# Redesigning a two-helix face against the ribosomal silencing factor RsfS

The target is the bacterial ribosomal silencing factor RsfS, which binds the large ribosomal subunit and keeps it from joining the small one. The binder is an 84-residue minibinder. Structures and effects on binding here are all computed from models; none has been tested in the lab.

Target sequence: MNLNTELQPQSEERTEALPKPIIDVKDLEQQIAGKKAALICQSADEIKALDITILDVRAQTILTDYFIIATGTSNTHIQSIAGHVLDILRDNGIRARSDGNADSYWVVLDYGDVMLHVQSEETREFYDLERLWAEAKISAWPSAPEEVKEEPVRRGLFSRPARDE

Starting binder sequence: MREPDEDFRPLLRVVFRKLSRLKKSGDLSPEDLEKLGAHAKRIVNHIYERYGGDPDVPDSLYSLFPELAKEFGDDDFRPFFYRL

Predicted structure:
Amino acid sequence: MNLNTELQPQSEERTEALPKPIIDVKDLEQQIAGKKAALICQSADEIKALDITILDVRAQTILTDYFIIATGTSNTHIQSIAGHVLDILRDNGIRARSDGNADSYWVVLDYGDVMLHVQSEETREFYDLERLWAEAKISAWPSAPEEVKEEPVRRGLFSRPARDE
Amino acid sequence: MREPDEDFRPLLRVVFRKLSRLKKSGDLSPEDLEKLGAHAKRIVNHIYERYGGDPDVPDSLYSLFPELAKEFGDDDFRPFFYRL
């Protein structure tokens, strides 16, 4: 019986017949945002974006959960990175609001809980968004061979055979 | 490179859009509004630091705010576009 007494209830008002063990809603939201971030990083990496960096800002701001910053070497490259990310995520049902443009060497793709910034090296150094969020946990892509690298589902439309890894 | 010293606009527009959406969602308590103000102030101070010493920076940010408030319909953030 769910004690009304503050034990973490899995009361019936949430959902009976949940097939899974207790799932913290915050933990689930983190998993979803993390997988979205990984898909974005994978997609940018496929177009050879440089210095792909993930900032975990969940403790610092309510604006988003993750910032991702990636570098393109030219305005054409920045456009290609942003376009590919948009295409892959759209094929997965995930839409962005965008701002900036490649001609200004800065494109922003806002996916809600994840925000991607694609900048030239010069623009990235000048605006220094990493310093703005210096207290964030910072990770490089690729860094760990774990979940982030393991879920590259961006090319499901291309039917690339998955390697067992 | 394109006038990055004139154009924090992509960051400010995304931030302003997100803050406007959060405000309109109806979940903003006074505590949440204070947090939003702190986030906006942090961003504005960061911009001033990146343009450090430029006497035109305050005027540029000030003139940008009416444009953003008009576009996104949120005047509550006006005080946070002043560094001091």
């Amino acid at each position: 019986m769910n004690l009304n007494t503050e034990l973490q209830p899995q009361s019936e008002e949430r959902t009976e017949a949940l097939p899974k063990p207790i799932i913290d809603v915050k933990d689930l939201e983190q998993q979803i945002a993390g997988k979205k971030a990984a898909l974005i990083c994978q997609s940018a990496d496929e177009i050879k974006a440089l210095d792909i960096t993930i900032l975990d800002v969940r403790a610092q701001t309510i604006l988003t959960d993750y910032f991702i910053i990636a570098t393109g070497t030219s305005n054409t490259h920045i456009q290609s990175i942003a376009g590919h990310v948009l295409d892959i995520l759209r094929d997965n049902g995930i839409r962005a609001r965008s701002d900036g443009n490649a001609d200004s060497y800065w494109v922003v793709l806002d996916y809600g809980d994840v925000m991607l910034h694609v900048q030239s090296e010069e623009t990235r150094e000048f605006y220094d968004l990493e310093r703005l969020w210096a207290e964030a946990k910072i990770s490089a892509w690729p860094s760990a061979p774990e979940e982030v690298k393991e879920e590259p589902v961006r090319r499901g439309l291309f039917s690339r055979p998955a390697r067992d890894e | 490179m394109r006038e990055p010293d004139e154009d924090f606009r992509p960051l400010l527009r995304v931030v302003f859009r997100k803050l406007s959406r959060l405000k309109k969602s109806g979940d903003l308590s006074p505590e949440d509004l204070e947090k939003l103000g702190a986030h906006a102030k942090r961003i504005v101070n960061h911009i001033y630091e990146r343009y450090g010493g430029d006497p035109d920076v305050p005027d540029s940010l000030y003139s940008l705010f009416p444009e953003l408030a008009k576009e996104f319909g949120d005047d509550d953030f006006r005080p946070f576009f002043y560094r001091l």

The site on the target mixes greasy and charged surface. Its strands offer W106, V108 and M115 beside the acidic D99 and D110, with the basic R97 close by. A loop supplies T61, I62 and L63, and a helix running from E125 to L132 adds F126, Y127 and D128 before W133.

The binder covers this with two helices. In the starting model, helix 1 sets F8, L11, V14 and V15 against the greasy patches, and R13, R17 and K18 near the acids. Helix 2 brings H39 to the T61 loop and H46, R50 and Y51 to the target's helix. Each round below tests one replacement on the incumbent, the best design so far.

## H46N

This replacement puts asparagine at position 46 on the binder's helix 2, and predicted affinity decreases. The starting design stays the incumbent. H46 hydrogen-bonds to the backbone of the target's Y127 and D128 and lies against D128, R131 and L132. The model can't place N46 reliably, so its contacts are unknown. Asparagine is smaller and has no ring, which may leave this spot less well filled.

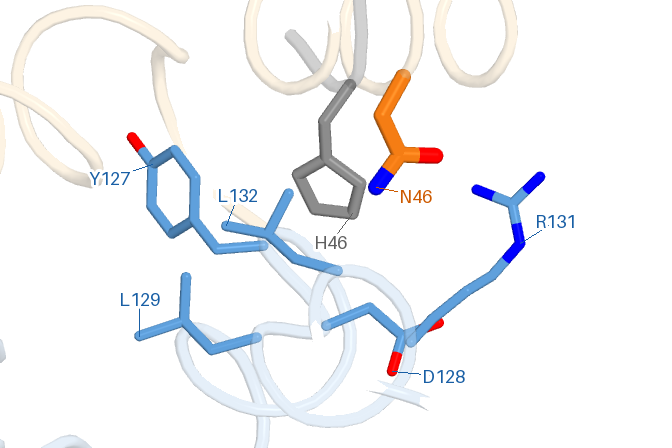
H46N, laid onto the earlier pose: old side chain gray, new one orange, and target residues Y127, D128, L129, R131 and L132 blue. Only one of the repeated predictions is pictured each time, with dashes for its possible hydrogen bonds; a bond that most other predictions lack is treated as absent in the text.

## D32K

Position 32 is also on helix 2, and here lysine replaces aspartate. The result is a better predicted binder, which becomes the incumbent. D32 has no steady contact with the target, while K32 rests against I62. The likely gain is that lysine's long hydrocarbon chain can cover a greasy residue. Helix 1 changes too: R17 adds a salt bridge to D110 as K18 loses its own.

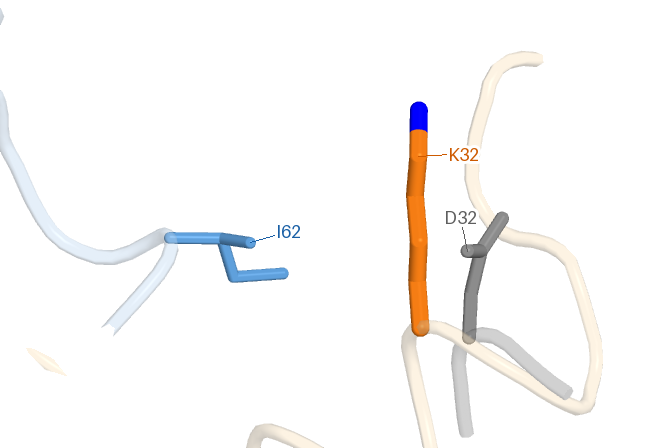
D32K beside the target's I62.

## P4K

P4 sits near the start of helix 1, and lysine takes its place. Predicted binding is greatly reduced, so the D32K design remains the incumbent. P4 has no steady contact with the target, and the position of K4 is too uncertain to interpret. The contacts don't explain the size of this drop.

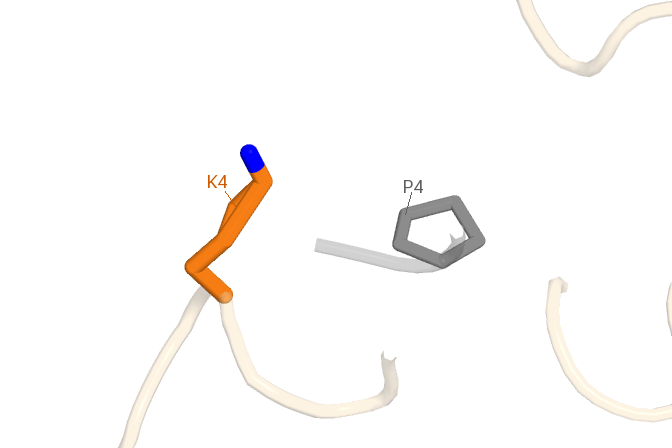
P4K, laid onto the earlier pose, with no target residue close enough to be drawn.

## F8H

With histidine in place of phenylalanine at position 8 on helix 1, the design is a far poorer predicted binder, and the incumbent is unchanged. F8 lies against the target's Y127. H8 has no dependable modelled position, but histidine is more polar than phenylalanine and probably suits that greasy contact less well.

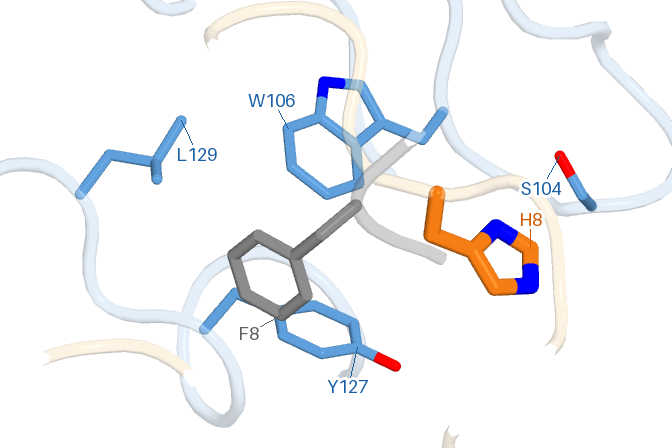
F8H, laid onto the earlier pose, near S104, W106, Y127 and L129 of the target.

## M1I

Isoleucine replaces methionine at the binder's first residue, in a loop. Predicted affinity decreases sharply, and the edit is dropped. Neither side chain steadily touches the target. Elsewhere K18 regains its salt bridge to D110 while R17 gives up its own, a swap that doesn't account for so large a loss. This one stays unexplained.

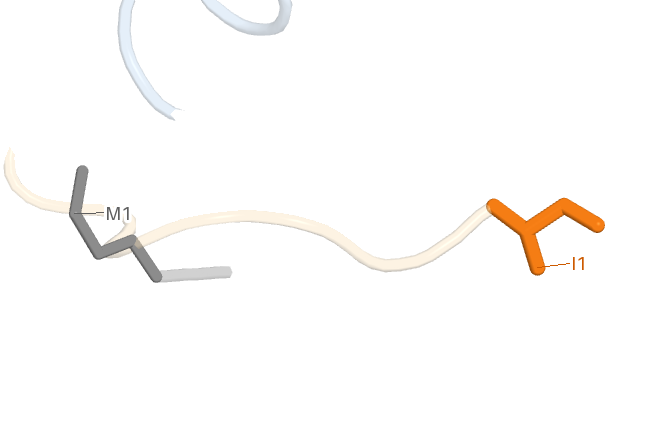
M1I, with the old binder laid onto the new pose and no target residue close enough to be drawn.

## K18Q

Glutamine replaces lysine at position 18, in the middle of helix 1's contact face. It is a poorer predicted binder, and the incumbent holds. The listed contacts are identical: both side chains hydrogen-bond to the backbone of I62 and lie against L63. What differs is charge. Glutamine is neutral, so a plausible reason is the loss of a positive group near the acidic D110.

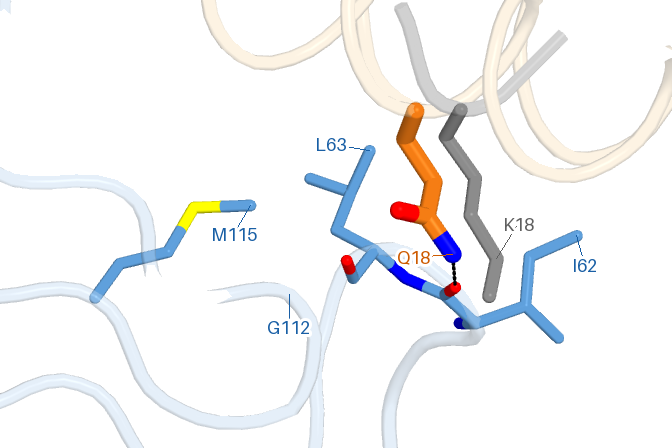
K18Q near the target's I62, L63, G112 and M115.

## R17H

One residue back on helix 1, histidine replaces arginine. Predicted binding is reduced, and R17 stays. R17 makes salt bridges to D99 and D110, despite sitting close to the like-charged R97. H17 loses both and instead hydrogen-bonds to R97. K18 picks up a salt bridge to D110, but that doesn't rescue the design. Histidine is shorter and mostly uncharged at neutral pH, so it is probably a weak partner for two acids.

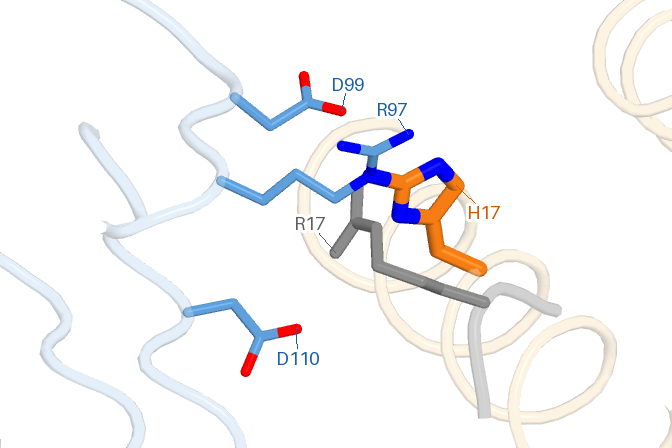
R17H among the target's R97, D99 and D110.

## V14Y

Here tyrosine replaces valine at position 14 on helix 1. The prediction is for weaker binding, and the incumbent stands. V14 nestles against L63 and M115. Y14 keeps both and adds F67, yet D7 loses its hydrogen bond to Y127 and P10 its contact with D99. The larger ring may be disturbing its neighbors, so its extra contact comes at a cost.

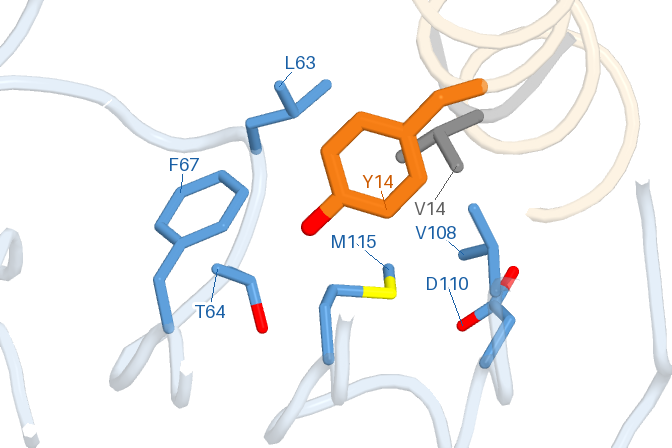
V14Y with L63, T64, F67, V108, D110 and M115 of the target.

## D7N

Asparagine replaces aspartate at position 7, near the start of helix 1. Predicted affinity decreases, and the edit isn't kept. D7 hydrogen-bonds to Y127 and lies against it. N7 touches W106 instead, the whole binder shifts, and R17 loses its salt bridge to D110. Removing the negative charge may weaken the hold on Y127, though the shift makes it hard to pin the loss on one contact.

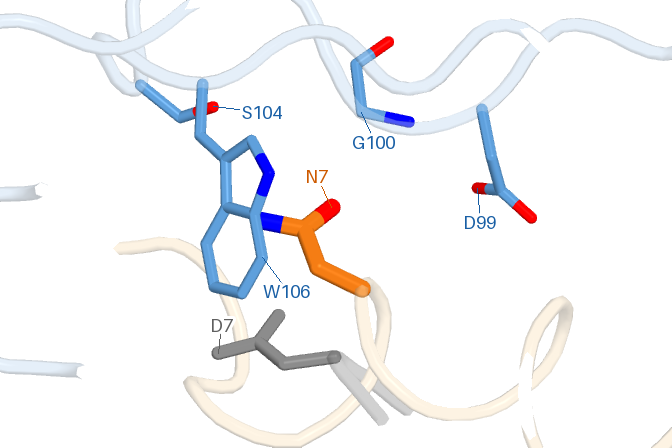
D7N, with the old binder laid onto the new pose, near D99, G100, S104 and W106 of the target.

## R13E

At position 13 on helix 1, glutamate replaces arginine, reversing the charge. This is a poorer predicted binder, and the incumbent remains. R13 forms a salt bridge with D99, whereas E13 has no steady contact. Two negative groups repel, which fits the loss. R17 also gives up its contact with R97.

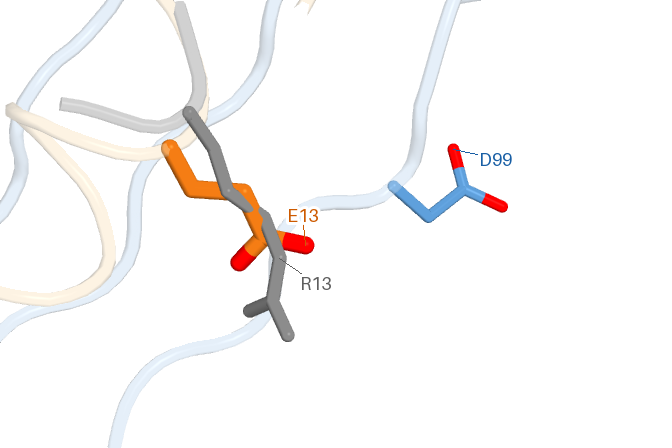
R13E beside the target's D99.

## Y51V

Valine replaces tyrosine at position 51, toward the end of the binder's contact face on helix 2. Predicted binding drops by a large margin, so Y51 stays. Y51 lies against F126 and hydrogen-bonds to Y127, and V51 steadily touches neither. R17 also loses its salt bridge to D110. Valine is probably too small, and lacks the aromatic ring, to cover this part of the target.

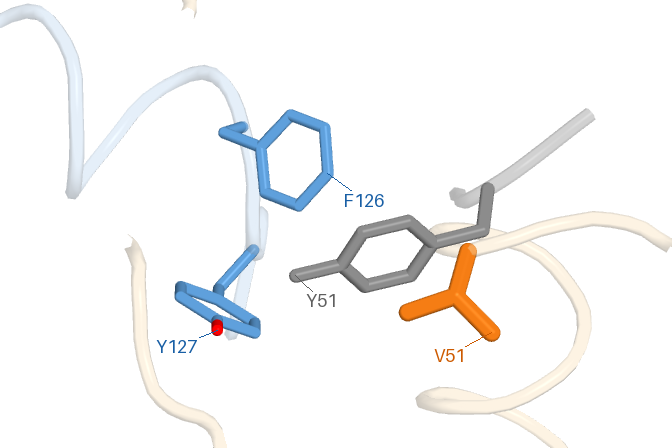
Y51V next to F126 and Y127 of the target.

## R13N

Position 13 comes up again, this time with asparagine. Predicted affinity decreases here too, and the incumbent keeps its arginine. N13 still reaches D99, with a hydrogen bond and close contact in place of the salt bridge. Contact alone therefore isn't enough. Like the glutamate result, this suggests that a positive charge is useful opposite D99.

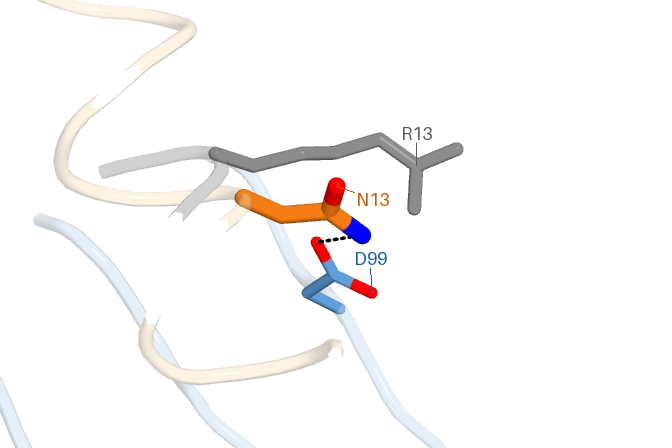
R13N beside the target's D99.

## H39S

Serine replaces histidine at position 39 on helix 2, facing the T61 loop. It is a far better predicted binder and becomes the new incumbent, now carrying D32K and H39S. H39 lies against L63 and W133. S39 keeps L63, gives up W133 and hydrogen-bonds to T61. Meanwhile R42 moves onto W133, K18 onto I62 and H46 onto D128. A small polar side chain may simply leave its neighbors more room.

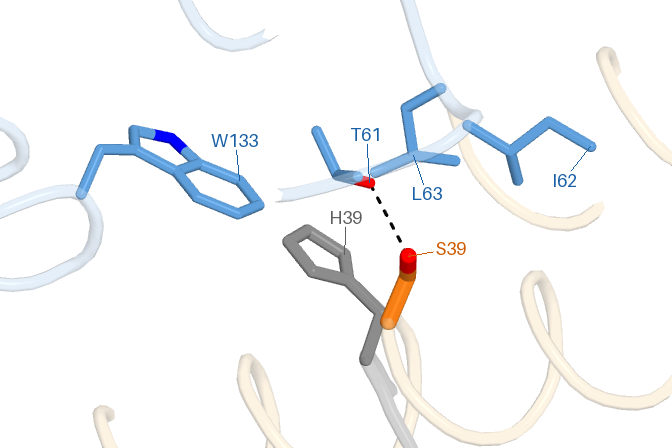
H39S with the target's T61, I62, L63 and W133.

## P10L

Leucine replaces proline at position 10 on helix 1. Predicted binding is improved, and the edit joins the incumbent. P10 touches only D99, while L10 also reaches W106 and V108. Leucine's larger greasy side chain suits those two residues. The change isn't free: R13 loses its salt bridge to D99, and F8 its contact with Y127, though L11 and R50 now meet that tyrosine.

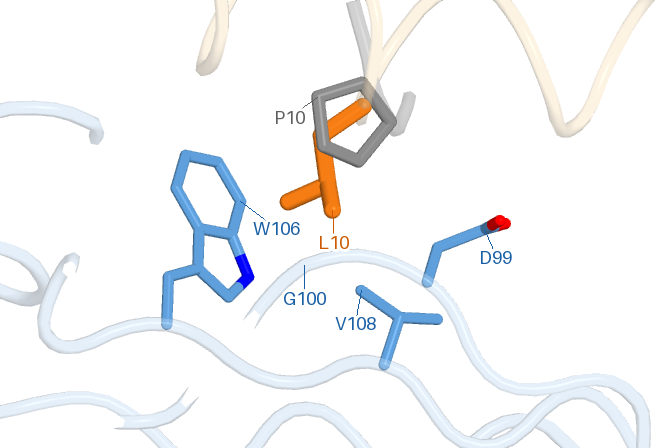
P10L near D99, G100, W106 and V108 of the target.

## Y51F

Position 51 returns with phenylalanine, which is tyrosine without its hydroxyl. Predicted binding is essentially unchanged, so the incumbent stays as it is. F51 still lies against F126 and Y127 but loses the hydrogen bond to Y127. R13 regains its salt bridge to D99, while L11 and R50 let go of Y127. Next to the valine result, this suggests that the aromatic ring matters more than the hydroxyl.

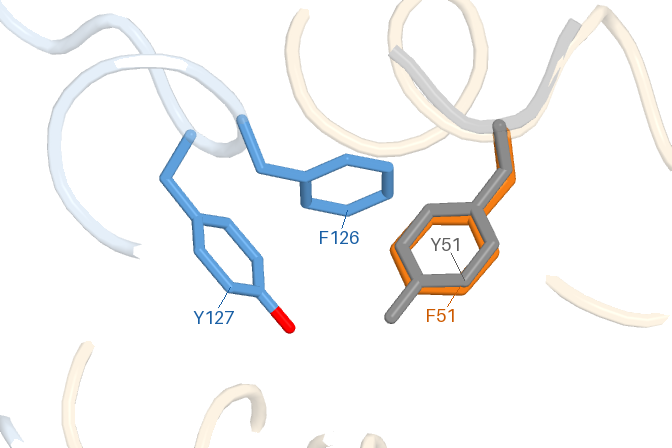
Y51F next to the target's F126 and Y127.

## L11Y

Tyrosine replaces leucine at position 11 on helix 1. Predicted affinity decreases sharply, and L11 is retained. L11 sits against W106 and Y127. Y11 keeps W106 and gains H117 and L129, but loses Y127. Around it, D7 loses its hydrogen bond to Y127, and L10 its contacts with D99 and W106. The bulkier side chain probably displaces a well-fitted group of neighbors.

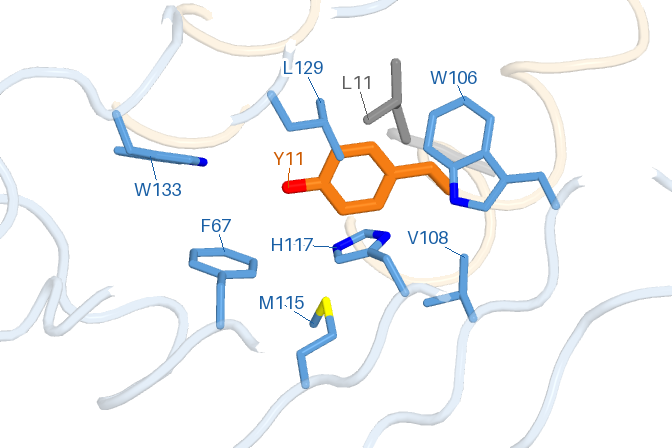
L11Y among F67, W106, V108, M115, H117, L129 and W133 of the target.

## The best design and what this target wants

The best predicted binder carries D32K, H39S and P10L, and its computed affinity is far above that of the starting design.

Final binder sequence: MREPDEDFRLLLRVVFRKLSRLKKSGDLSPEKLEKLGASAKRIVNHIYERYGGDPDVPDSLYSLFPELAKEFGDDDFRPFFYRL

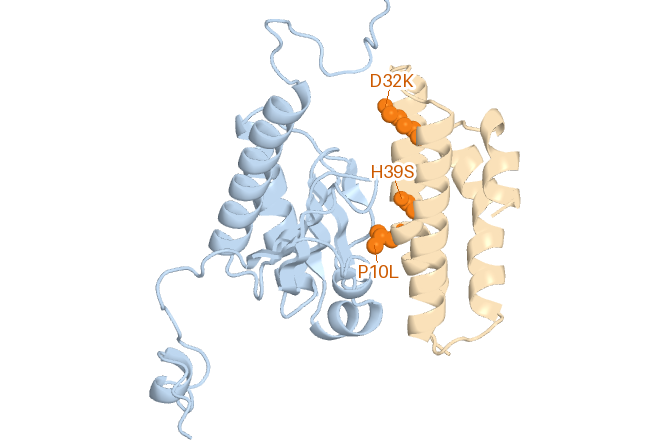
The whole complex, with the target pale blue, the binder pale orange and the side chains that differ from the start shown as orange spheres.

On helix 1, the predictions favor medium-sized greasy side chains facing W106, V108, L63 and M115. Leucine does well at 10 and 11 and valine at 14, while tyrosine at 11 or 14 adds contacts and still loses. Phenylalanine is favored over histidine at 8, even though its contact with Y127 is absent from the final model.

Charge matters beside them. Arginine at 17 and lysine at 18 suit the acidic D99 and D110, and the neutral or mostly neutral replacements tried there do worse. Arginine is also the best of three options at 13, but its salt bridge to D99 is missing from the final model, so that contact can't be essential. At 7, aspartate is preferred to asparagine next to Y127.

On helix 2, the predictions favor a long lysine at 32 over I62, a small polar serine at 39 by T61, and histidine rather than asparagine at 46. Position 51 wants an aromatic ring against F126 and Y127, with or without the hydroxyl.

What to avoid, then, is oversized rings in the middle of helix 1, lost or reversed positive charge opposite the acids, and a small side chain at 51. Positions 1 and 4 deserve caution as well: changes there are predicted to be costly, for reasons the contacts don't show.